# Side-chain preferences of a minibinder against a fungal serine hydrolase domain

One arginine stood out at the target site, with a methionine and two phenylalanines of the starting binder gathered against it. The target was a serine hydrolase domain-containing protein from Sordariaceae, possibly a single domain of it, and the binder was a helical miniprotein of 66 residues. All structures and binding outcomes described here came from a structure prediction model, and none was measured.

Target sequence: MRPKILMIHGGGTTPDIFRIQARKLDAALSQFFDLHYVSAPIECPAGPGVLPFFAGMEPFLKWMHDQPPDLEDLDTFPALDDMLRVFHTEGPFDGVVAFSQGAKAALHLLRHLERERGGDTAVDFVITVCPTCPFQGIKDPKDRRSPYAKACLELGKVQTESIHVLASGDPYNYESESMIEFFEPSARKVFRIEGGHHMPMDDGFNRKLAAMAARIYNGI

Starting binder sequence: MKDFPLTPEEEERSRRMDEAFEQIARYFRSTGRPITASKFLKFFEALVAADPNADRLAKLERLDAD

Computed backbone of the complex, before any changes:
């Protein structure tokens, strides 16, 4: 029985578009894992990097609205219950791969699952690519004065082993630099690469990511 | 930590993926017709799996006719 990865698309895409966007990483990971692409429930306009190539492939989907959360709801997002249902019914899952807004959803999912498990991790690894930060008022990656950012950091860091891919040409790179701070530093690895807001296409790099995921799963 | 070079088989698959993506994109751009993501993915998987000596344009035309 092959280990399984939950694949979480970005805002303004679909699971099928994400499978196309992620095709190189998908191929590398598929050597070791079965991949399950989950669909977001909220219709929305195309996200960054989707047009013009995917024009005509509507509707596009997202996990959450762009509005800031209530401070009372910092640890959730609109589709969390639906995602938890998929996690439990289509699982067990051994890893997560998430792009853009999908990485924000993965943060909340993993934090919720770890809390349910008394601090134990729910999956062996998470890979985020060009992650976006959910917190209004963080436009400077070094500015932690936002009440949402401060409150979220006080909720604790995700303990799951994490690998983050940040792109220097990504307009949301400043959000990515803030977002990785929600993951335990001693269990975190960060790759800063050239490129824009898209999945990586370099064969060697995608093979490296897949090999790292496989080593973590195997306890090496 | 050792490098992870591609095997010849992995290099060939990567080339087929690049070619399939480009062929489908050019095909539908040339027709001016929209394509759904699920249809794109179906064509993509079919082209990647196809015999490398097969006429890929003819295969696309047959798949599109369905």
């Amino acid at each position: 029985m092959r280990p399984k990865i939950l694949m979480i698309h970005g805002g303004g895409t679909t699971p099928d578009i994400f499978r196309i966007q992620a095709r190189k990483l998908d191929a590398a990971l598929s050597q070791f894992f079965d991949l399950h692409y989950v669909s977001a429930p909220i219709e929305c306009p195309a996200g960054p990097g989707v047009l013009p190539f995917f024009a005509g492939m509507e509707p596009f989907l997202k996990w959450m609205h762009d509005q800031p959360p209530d401070l009372e709801d910092l640890d959730t997002f609109p589709a969390l219950d639906d995602m938890l249902r998929v996690f439990h019914t289509e699982g067990p899952f051994d890893g997560v791969v998430a792009f853009s807004q999908g990485a924000k959803a993965a943060l909340h999912l993993l934090r919720h699952l770890e809390r349910e498990r008394g601090g134990d991790t729910a999956v062996d690894f998470v890979i985020t690519v060009c992650p976006t930060c959910p917190f209004q008022g963080i436009k400077d990656p070094k500015d932690r004065r936002s009440p949402y950012a401060k409150a979220c950091l006080e909720l604790g860091k995700v303990q799951t082993e994490s690998i983050h891919v940040l792109a220097s040409g990504d307009p949301y790179n400043y959000e990515s630099e803030s977002m990785i701070e929600f993951f335990e530093p001693s269990a975190r690895k960060v790759f800063r690469i050239e490129g824009g807001h898209h999945m990586p296409m370099d064969d060697g790099f995608n093979r490296k990511l897949a090999a790292m995921a496989a080593r973590i799963y195997n306890g090496i | 930590m050792k490098d992870f070079p591609l095997t010849p088989e992995e290099e060939e698959r990567s080339r087929r993926m690049d070619e399939a993506f480009e062929q489908i994109a050019r095909y539908f751009r040339s027709t001016g017709r929209p394509i759904t993501a699920s249809k794109f993915l179906k064509f993509f998987e079919a082209l990647v799996a196809a015999d490398p000596n097969a006429d890929r344009l003819a295969k696309l035309e047959r798949l599109d006719a369905d």

The binder's N-terminal loop lay along the target helix bearing Asp203 and Arg207. Its first helix crossed the target's Ile20, Arg23 and Lys24 and reached the loop bearing Phe53, while its second helix met target Ile17, Arg19, Ile20 and Met57. Each mutant was made from, and compared with, the best design so far, called the incumbent.

## 1. Positions 21 and 66

Leucine in place of Phe21, with glutamate in place of Asp66, was predicted to strengthen binding, and both edits were kept. In the first helix, Leu21 still rested on target Ile20 and Arg23 but no longer reached Phe53. Binder Asp18 gained a salt bridge to Arg23, while binder Ala37 lost touch with target Asp16. The smaller side chain may have let the arginine settle differently. Position 66 made no lasting contact, though neither edit was tested alone.

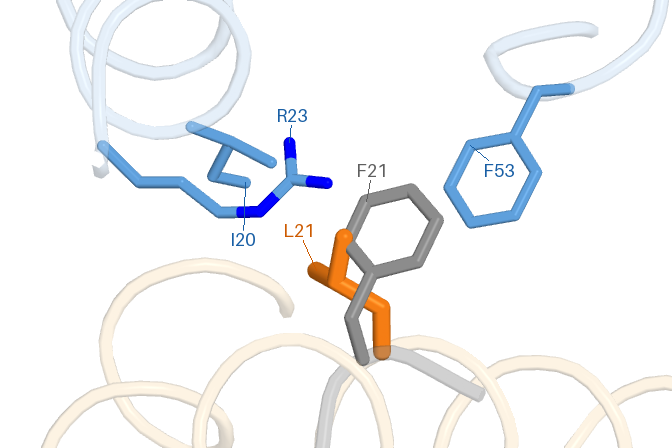
Leucine (orange) in place of Phe21 (gray), with target Ile20, Arg23 and Phe53 (blue). Dashes in these pictures mark polar contacts in a single prediction; the discussion ignores those that don't recur across predictions.

## 2. Position 18

Threonine in place of Asp18 gave a far poorer predicted binder. From the first helix, the aspartate had formed salt bridges with target Arg23 and Lys24, and without it the model found no reliable placement. Neutral threonine presumably could not satisfy these adjacent positive charges.

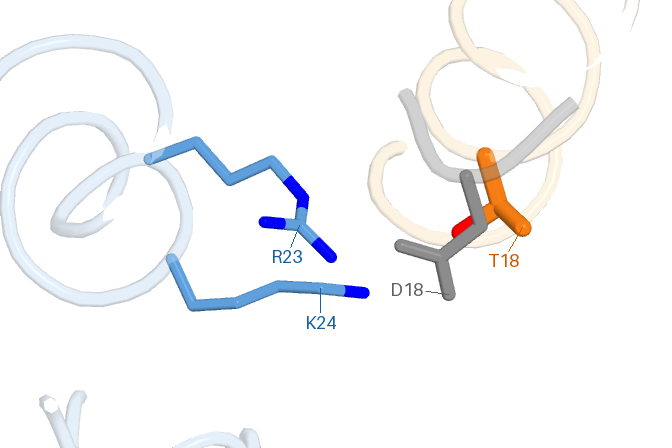
Threonine in place of Asp18, overlaid on the incumbent's pose, with target Arg23 and Lys24.

## 3. Positions 4, 35 and 41

With tyrosine in place of both Phe4 and Ile35, and alanine in place of Leu41, the mutant was predicted to bind far worse. Phe4 had lain against target Gly204, Arg207 and Lys208, and Leu41 against target Asp16, Arg19 and Ile20, whereas Ile35 was peripheral. Shortening Leu41 may have uncovered a hydrophobic patch, but the mutant's pose was uncertain and the edits could not be separated.

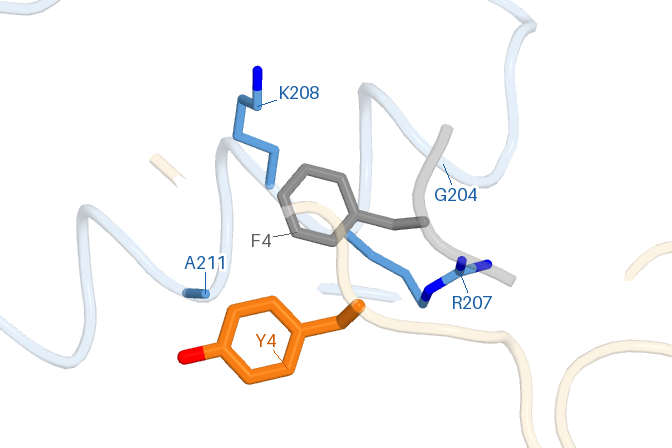
Tyrosine in place of Phe4, with target Gly204, Arg207, Lys208 and Ala211.

## 4. Positions 6, 14 and 38

Valine in place of Leu6, methionine in place of Ser14 and asparagine in place of Ser38 were together predicted to weaken binding greatly. Leu6 had contacted target Asp203 and Arg207, and Ser38 had only brushed target Asp16. Ser14, in the first helix, had hydrogen-bonded to target Lys24 and Asp203. Methionine is larger and lacks the hydroxyl, one possible reason why no convincing complex emerged.

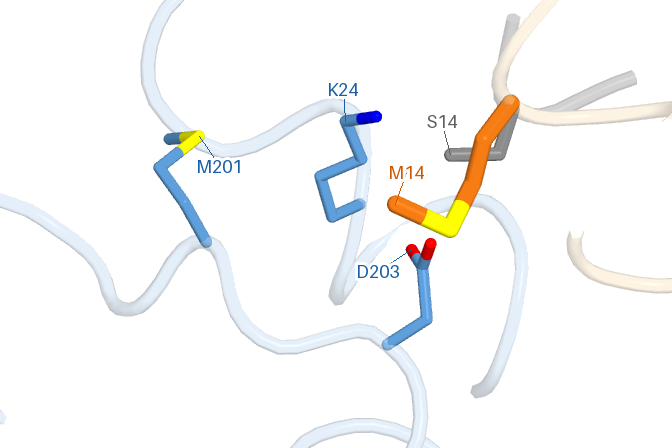
Methionine in place of Ser14, overlaid on the incumbent's pose, with target Lys24, Met201 and Asp203.

## 5. Positions 35 and 44

The mutant with methionine in place of Ile35 and tyrosine in place of Phe44 was much less likely to bind, by the model. Loop residue Ile35 had grazed target Gly56 and Met57, while Phe44, in the second helix, had leaned on target Arg23. An added hydroxyl may have been hard to accommodate there, but without a dependable pose the cause remained open.

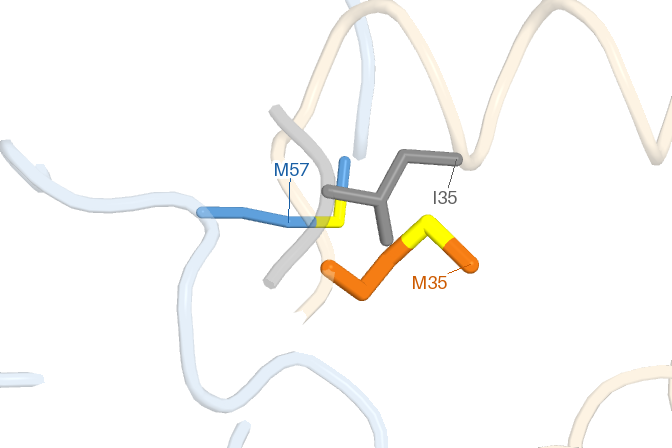
Methionine in place of Ile35, with target Met57.

## 6. Positions 41 and 45

Tyrosine in place of Leu41 and glutamine in place of Glu45 sharply weakened predicted binding and left the docking unresolved. Leu41 had fitted against target Asp16, Arg19 and Ile20, and Glu45 had paired with the charge of that arginine. Crowding by the ring, loss of the negative charge, or both could have unseated the second helix.

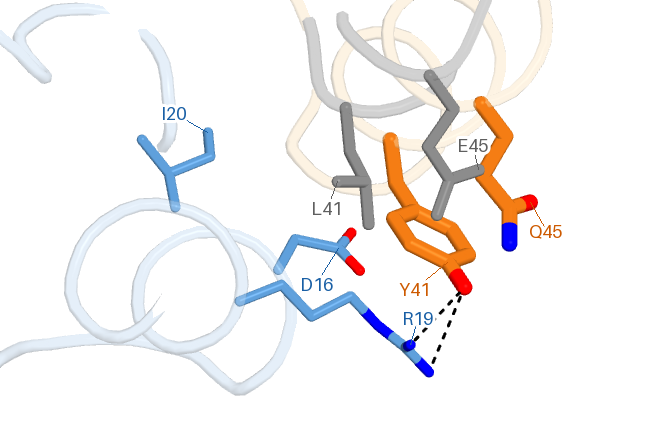
Tyrosine in place of Leu41 and glutamine in place of Glu45, with target Asp16, Arg19 and Ile20.

## 7. Positions 17 and 24

Glutamine in place of Met17, with leucine in place of Ile24, produced a better predicted binder, which became the incumbent. Methionine had touched target Arg23 and Ala27. Glutamine stayed against Arg23 and added a hydrogen bond to its backbone, and binder Glu10 gained one to target Gln31. Since binder position 24 had no persistent target contact, the new amide seemed the likelier contributor, though it was not isolated.

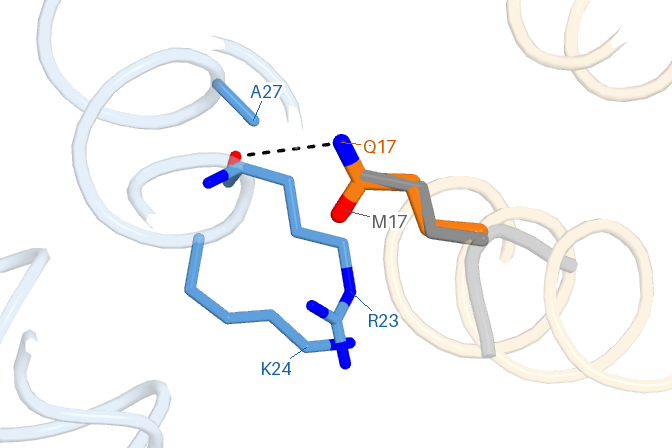
Glutamine in place of Met17, with target Arg23, Lys24 and Ala27.

## 8. Positions 3 and 40

Carrying glutamate in place of Asp3 and methionine in place of Phe40, this mutant was predicted to bind much worse and could not be placed reliably. Asp3 had scarcely reached target Lys208, whereas Phe40 had projected from the second helix among target Ile20, Phe53 and Met57. A flexible methionine may have filled that hydrophobic space less well than a flat ring.

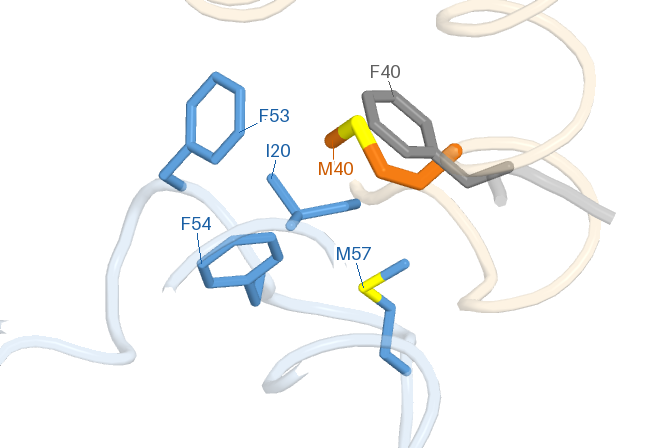
Methionine in place of Phe40, with target Ile20, Phe53, Phe54 and Met57.

## 9. Positions 4, 25 and 35

Leucine in place of both Phe4 and Ala25, with valine in place of Ile35, left predicted binding about the same, so the incumbent stayed. Packing of Phe4 against target Arg207 and Ala211 gave way to backbone hydrogen bonds from Leu4 and Pro5 to Arg207. Leu25 kept the contact with target Phe53, while binder Phe40 lost it, as did Leu21, which had regained it in the incumbent. Binder Phe44 and Arg13 settled against target Ile20 and Ala27 respectively, and Val35 remained marginal. Gains and losses may have cancelled.

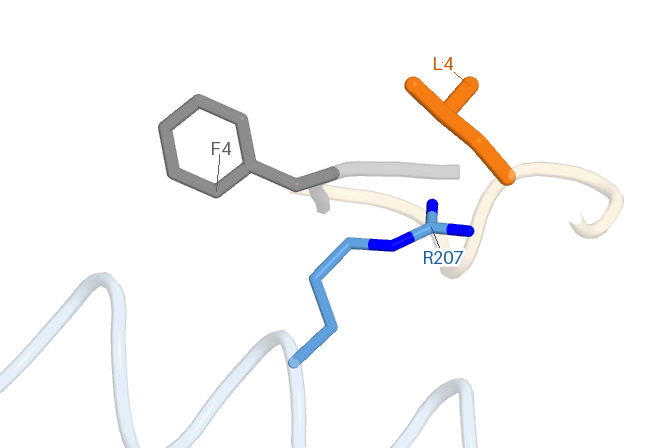
Leucine in place of Phe4, with target Arg207 and the earlier binder overlaid on the new pose.

## 10. Position 45

Tyrosine in place of Glu45 was predicted to weaken binding severely. This lone edit removed the carboxylate that had formed a salt bridge with target Arg19, and no trustworthy pose remained. As with the glutamine of mutant 6, the result was consistent with a need for negative charge here.

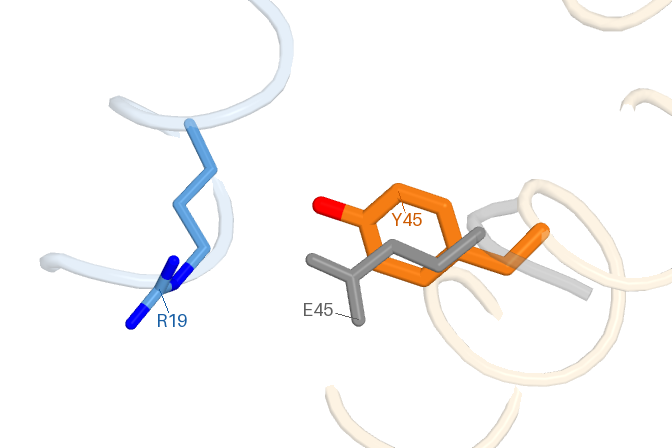
Tyrosine in place of Glu45, with target Arg19.

## 11. Positions 33 and 40

Lysine in place of Arg33 and alanine in place of Phe40 made binding far less likely, by the model, and the binder's position became uncertain. Loop residue Arg33 had made no regular target contact. Suspicion therefore fell on Ala40, whose methyl group could hardly span target Ile20, Phe53 and Met57 as the ring had.

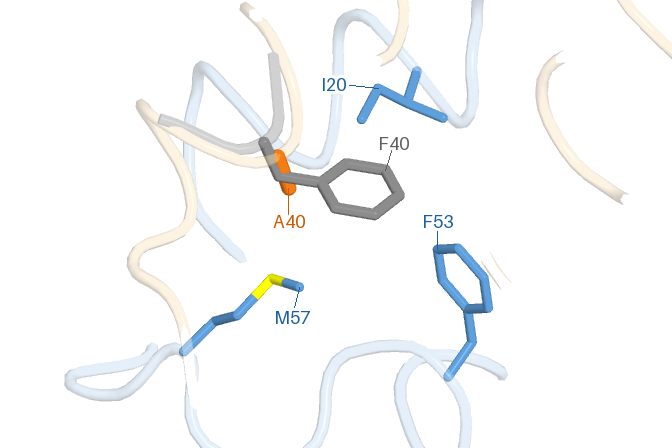
Alanine in place of Phe40, with target Ile20, Phe53 and Met57.

## 12. Positions 17 and 21

Glycine in place of Gln17 and aspartate in place of Leu21 yielded a much poorer predicted binder with no well-defined pose. Glycine removed the side chain that had hydrogen-bonded to target Arg23, and it tends to loosen helices. Aspartate put a charge where leucine had covered target Ile20 and Phe53. Either change might have sufficed.

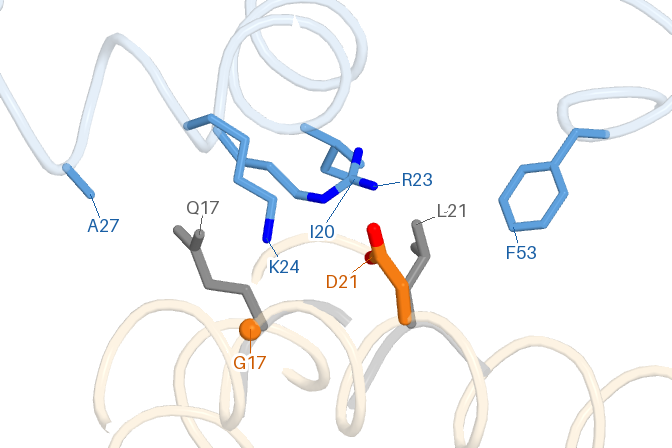
Aspartate in place of Leu21 and glycine in place of Gln17, overlaid on the incumbent's pose, with target Ile20, Arg23, Lys24, Ala27 and Phe53.

## 13. Position 13

With histidine in place of Arg13, the mutant was predicted to bind better and took over as incumbent. Both side chains only skimmed target Ala27 from the first helix, so the contacts did not explain the gain. Less positive charge near target Arg23 and Lys24 was one possibility.

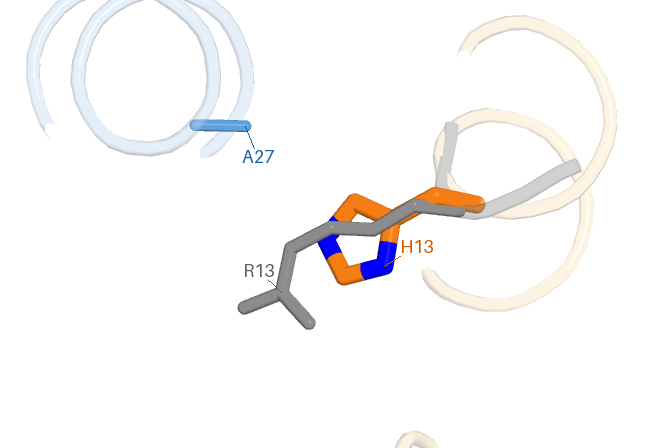
Histidine in place of Arg13, with target Ala27.

## 14. Positions 1, 14 and 38

Tyrosine in place of Met1, asparagine in place of Ser14 and arginine in place of Ser38 greatly weakened predicted binding, leaving no credible complex. Met1 had no stable target contact, and Ser38 only a faint one with target Asp16. Even polar asparagine may have been too large to reproduce the hydrogen bonds of Ser14 to target Lys24 and Asp203. However, both mutants at Ser14 also altered Ser38, so the two positions remained confounded.

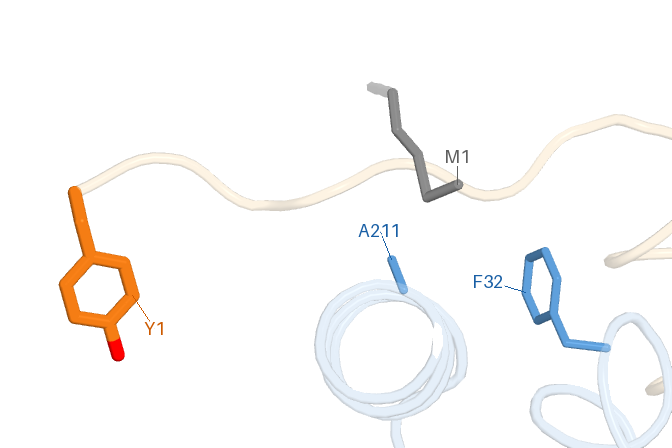
Tyrosine in place of Met1, overlaid on the incumbent's pose, with target Phe32 and Ala211.

## 15. Position 37

Methionine in place of Ala37 made the design much less likely to bind, by the model. The alanine had tucked the second helix against target Ile17 and Met57. The mutant had no reliable pose to inspect, but a longer side chain probably lacked room there.

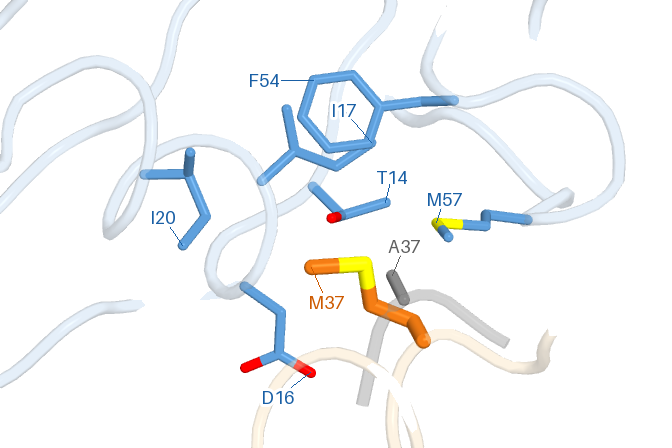
Methionine in place of Ala37, with target Thr14, Asp16, Ile17, Ile20, Phe54 and Met57.

## 16. Positions 25, 33 and 56

Leucine in place of Ala25, lysine in place of Arg33 and leucine in place of Arg56 were predicted to strengthen binding, and all were carried forward. Leu25 held the contact with target Phe53 as binder Leu21 and Phe40 gave theirs up. Phe40 now met target Phe54, and binder Phe44 reached target Ile20. Positions 33 and 56 had no consistent target contact. The larger Leu25 may have redistributed the hydrophobic packing, but it had brought no net gain in mutant 9, so the accompanying edits probably mattered in one mutant or both.

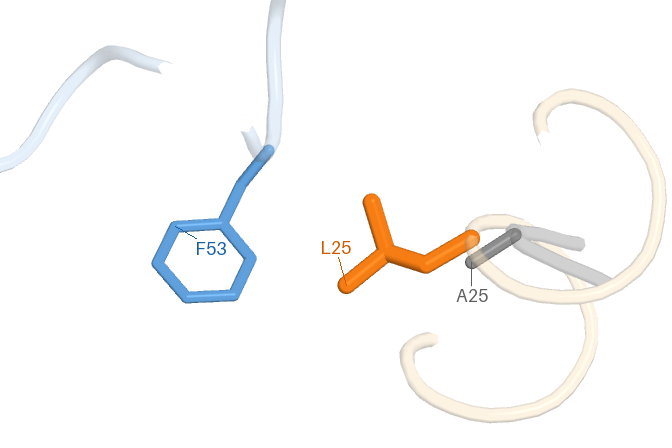
Leucine in place of Ala25, with target Phe53.

## 17. Positions 23, 34 and 43

Alanine in place of Gln23, lysine in place of Pro34 and methionine in place of Phe43 made little difference to predicted binding and were not kept. None of these binder positions steadily engaged the target before or after, which probably explained their tolerance. A new contact between binder Met1 and target Lys208 brought no evident benefit.

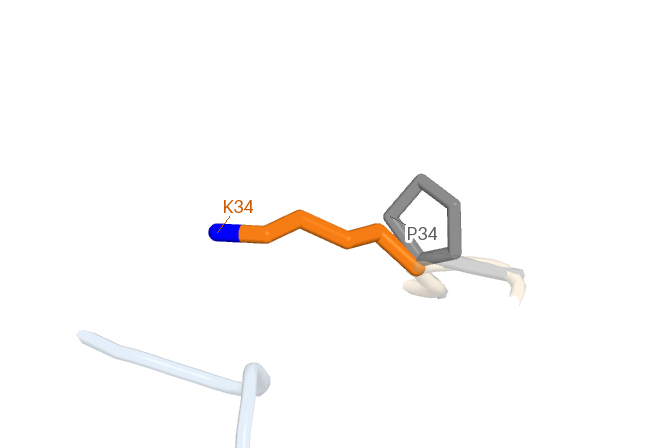
Lysine in place of Pro34, with no target residue near enough to be drawn.

## 18. Positions 25 and 35

With lysine in place of Leu25 and threonine in place of Ile35, the mutant was predicted to bind worse. Lys25 still lay against target Phe53, and Thr35 made firmer contact with target Met57. Binder Leu21 and Phe40 returned to Phe53, and Phe44 left target Ile20, largely undoing the rearrangement in mutant 16. A charged side chain may have suited Phe53 less well than leucine, although the threonine could also have contributed.

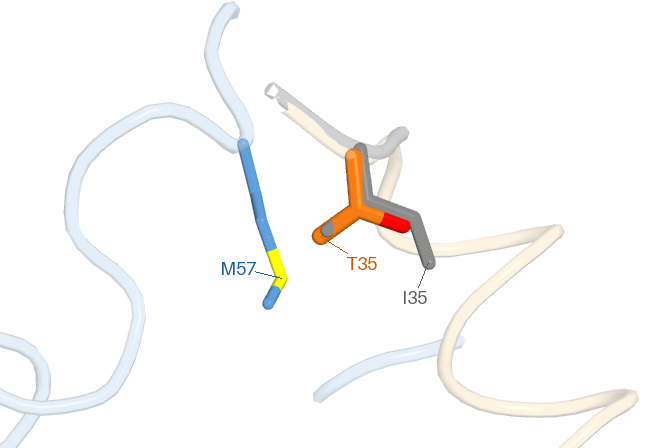
Threonine in place of Ile35, with target Met57.

## The resulting design and the preferences of the site

Mutant 16 was the best design overall and a far better predicted binder than the start, with a confidently modelled interface. It had accumulated His13, Gln17, Leu21, Leu24, Leu25, Lys33, Leu56 and Glu66.

Final binder sequence: MKDFPLTPEEEEHSRRQDEALEQLLRYFRSTGKPITASKFLKFFEALVAADPNADLLAKLERLDAE

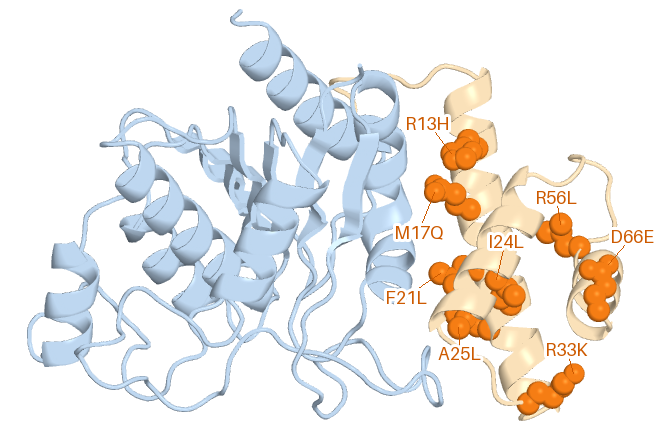
The whole final complex, with the target pale blue, the binder pale orange and side chains that differ from the start as orange spheres.

Along the binder's first helix, the predictions favored polar side chains facing the target's charges. The clearest case was Asp18, opposite target Arg23 and Lys24. The best design also kept Ser14 between target Lys24 and Asp203, an amide at 17 for the Arg23 backbone, and histidine rather than arginine at 13. Binder Phe4, Leu6 and the untested Glu10 covered the region around target Arg207. An acid was also favored at binder position 45, although its salt bridge to target Arg19 was not among the final contacts.

Over the target's hydrophobic patch, the predictions favored nonpolar side chains of matched size: alanine at 37 against Ile17 and Met57, phenylalanine at 40 among Ile20, Phe54 and Met57, leucines at 21 and 41 and phenylalanine at 44 around Ile20, and leucine at 25 on Phe53. Apart from position 37, these preferences rested on combined edits. The changes to avoid, by the model, were removing the acids at 18 and 45, adding bulk at 37 and, less certainly, enlarging Ser14, losing the ring at 40 or placing a charge at 21 or 25.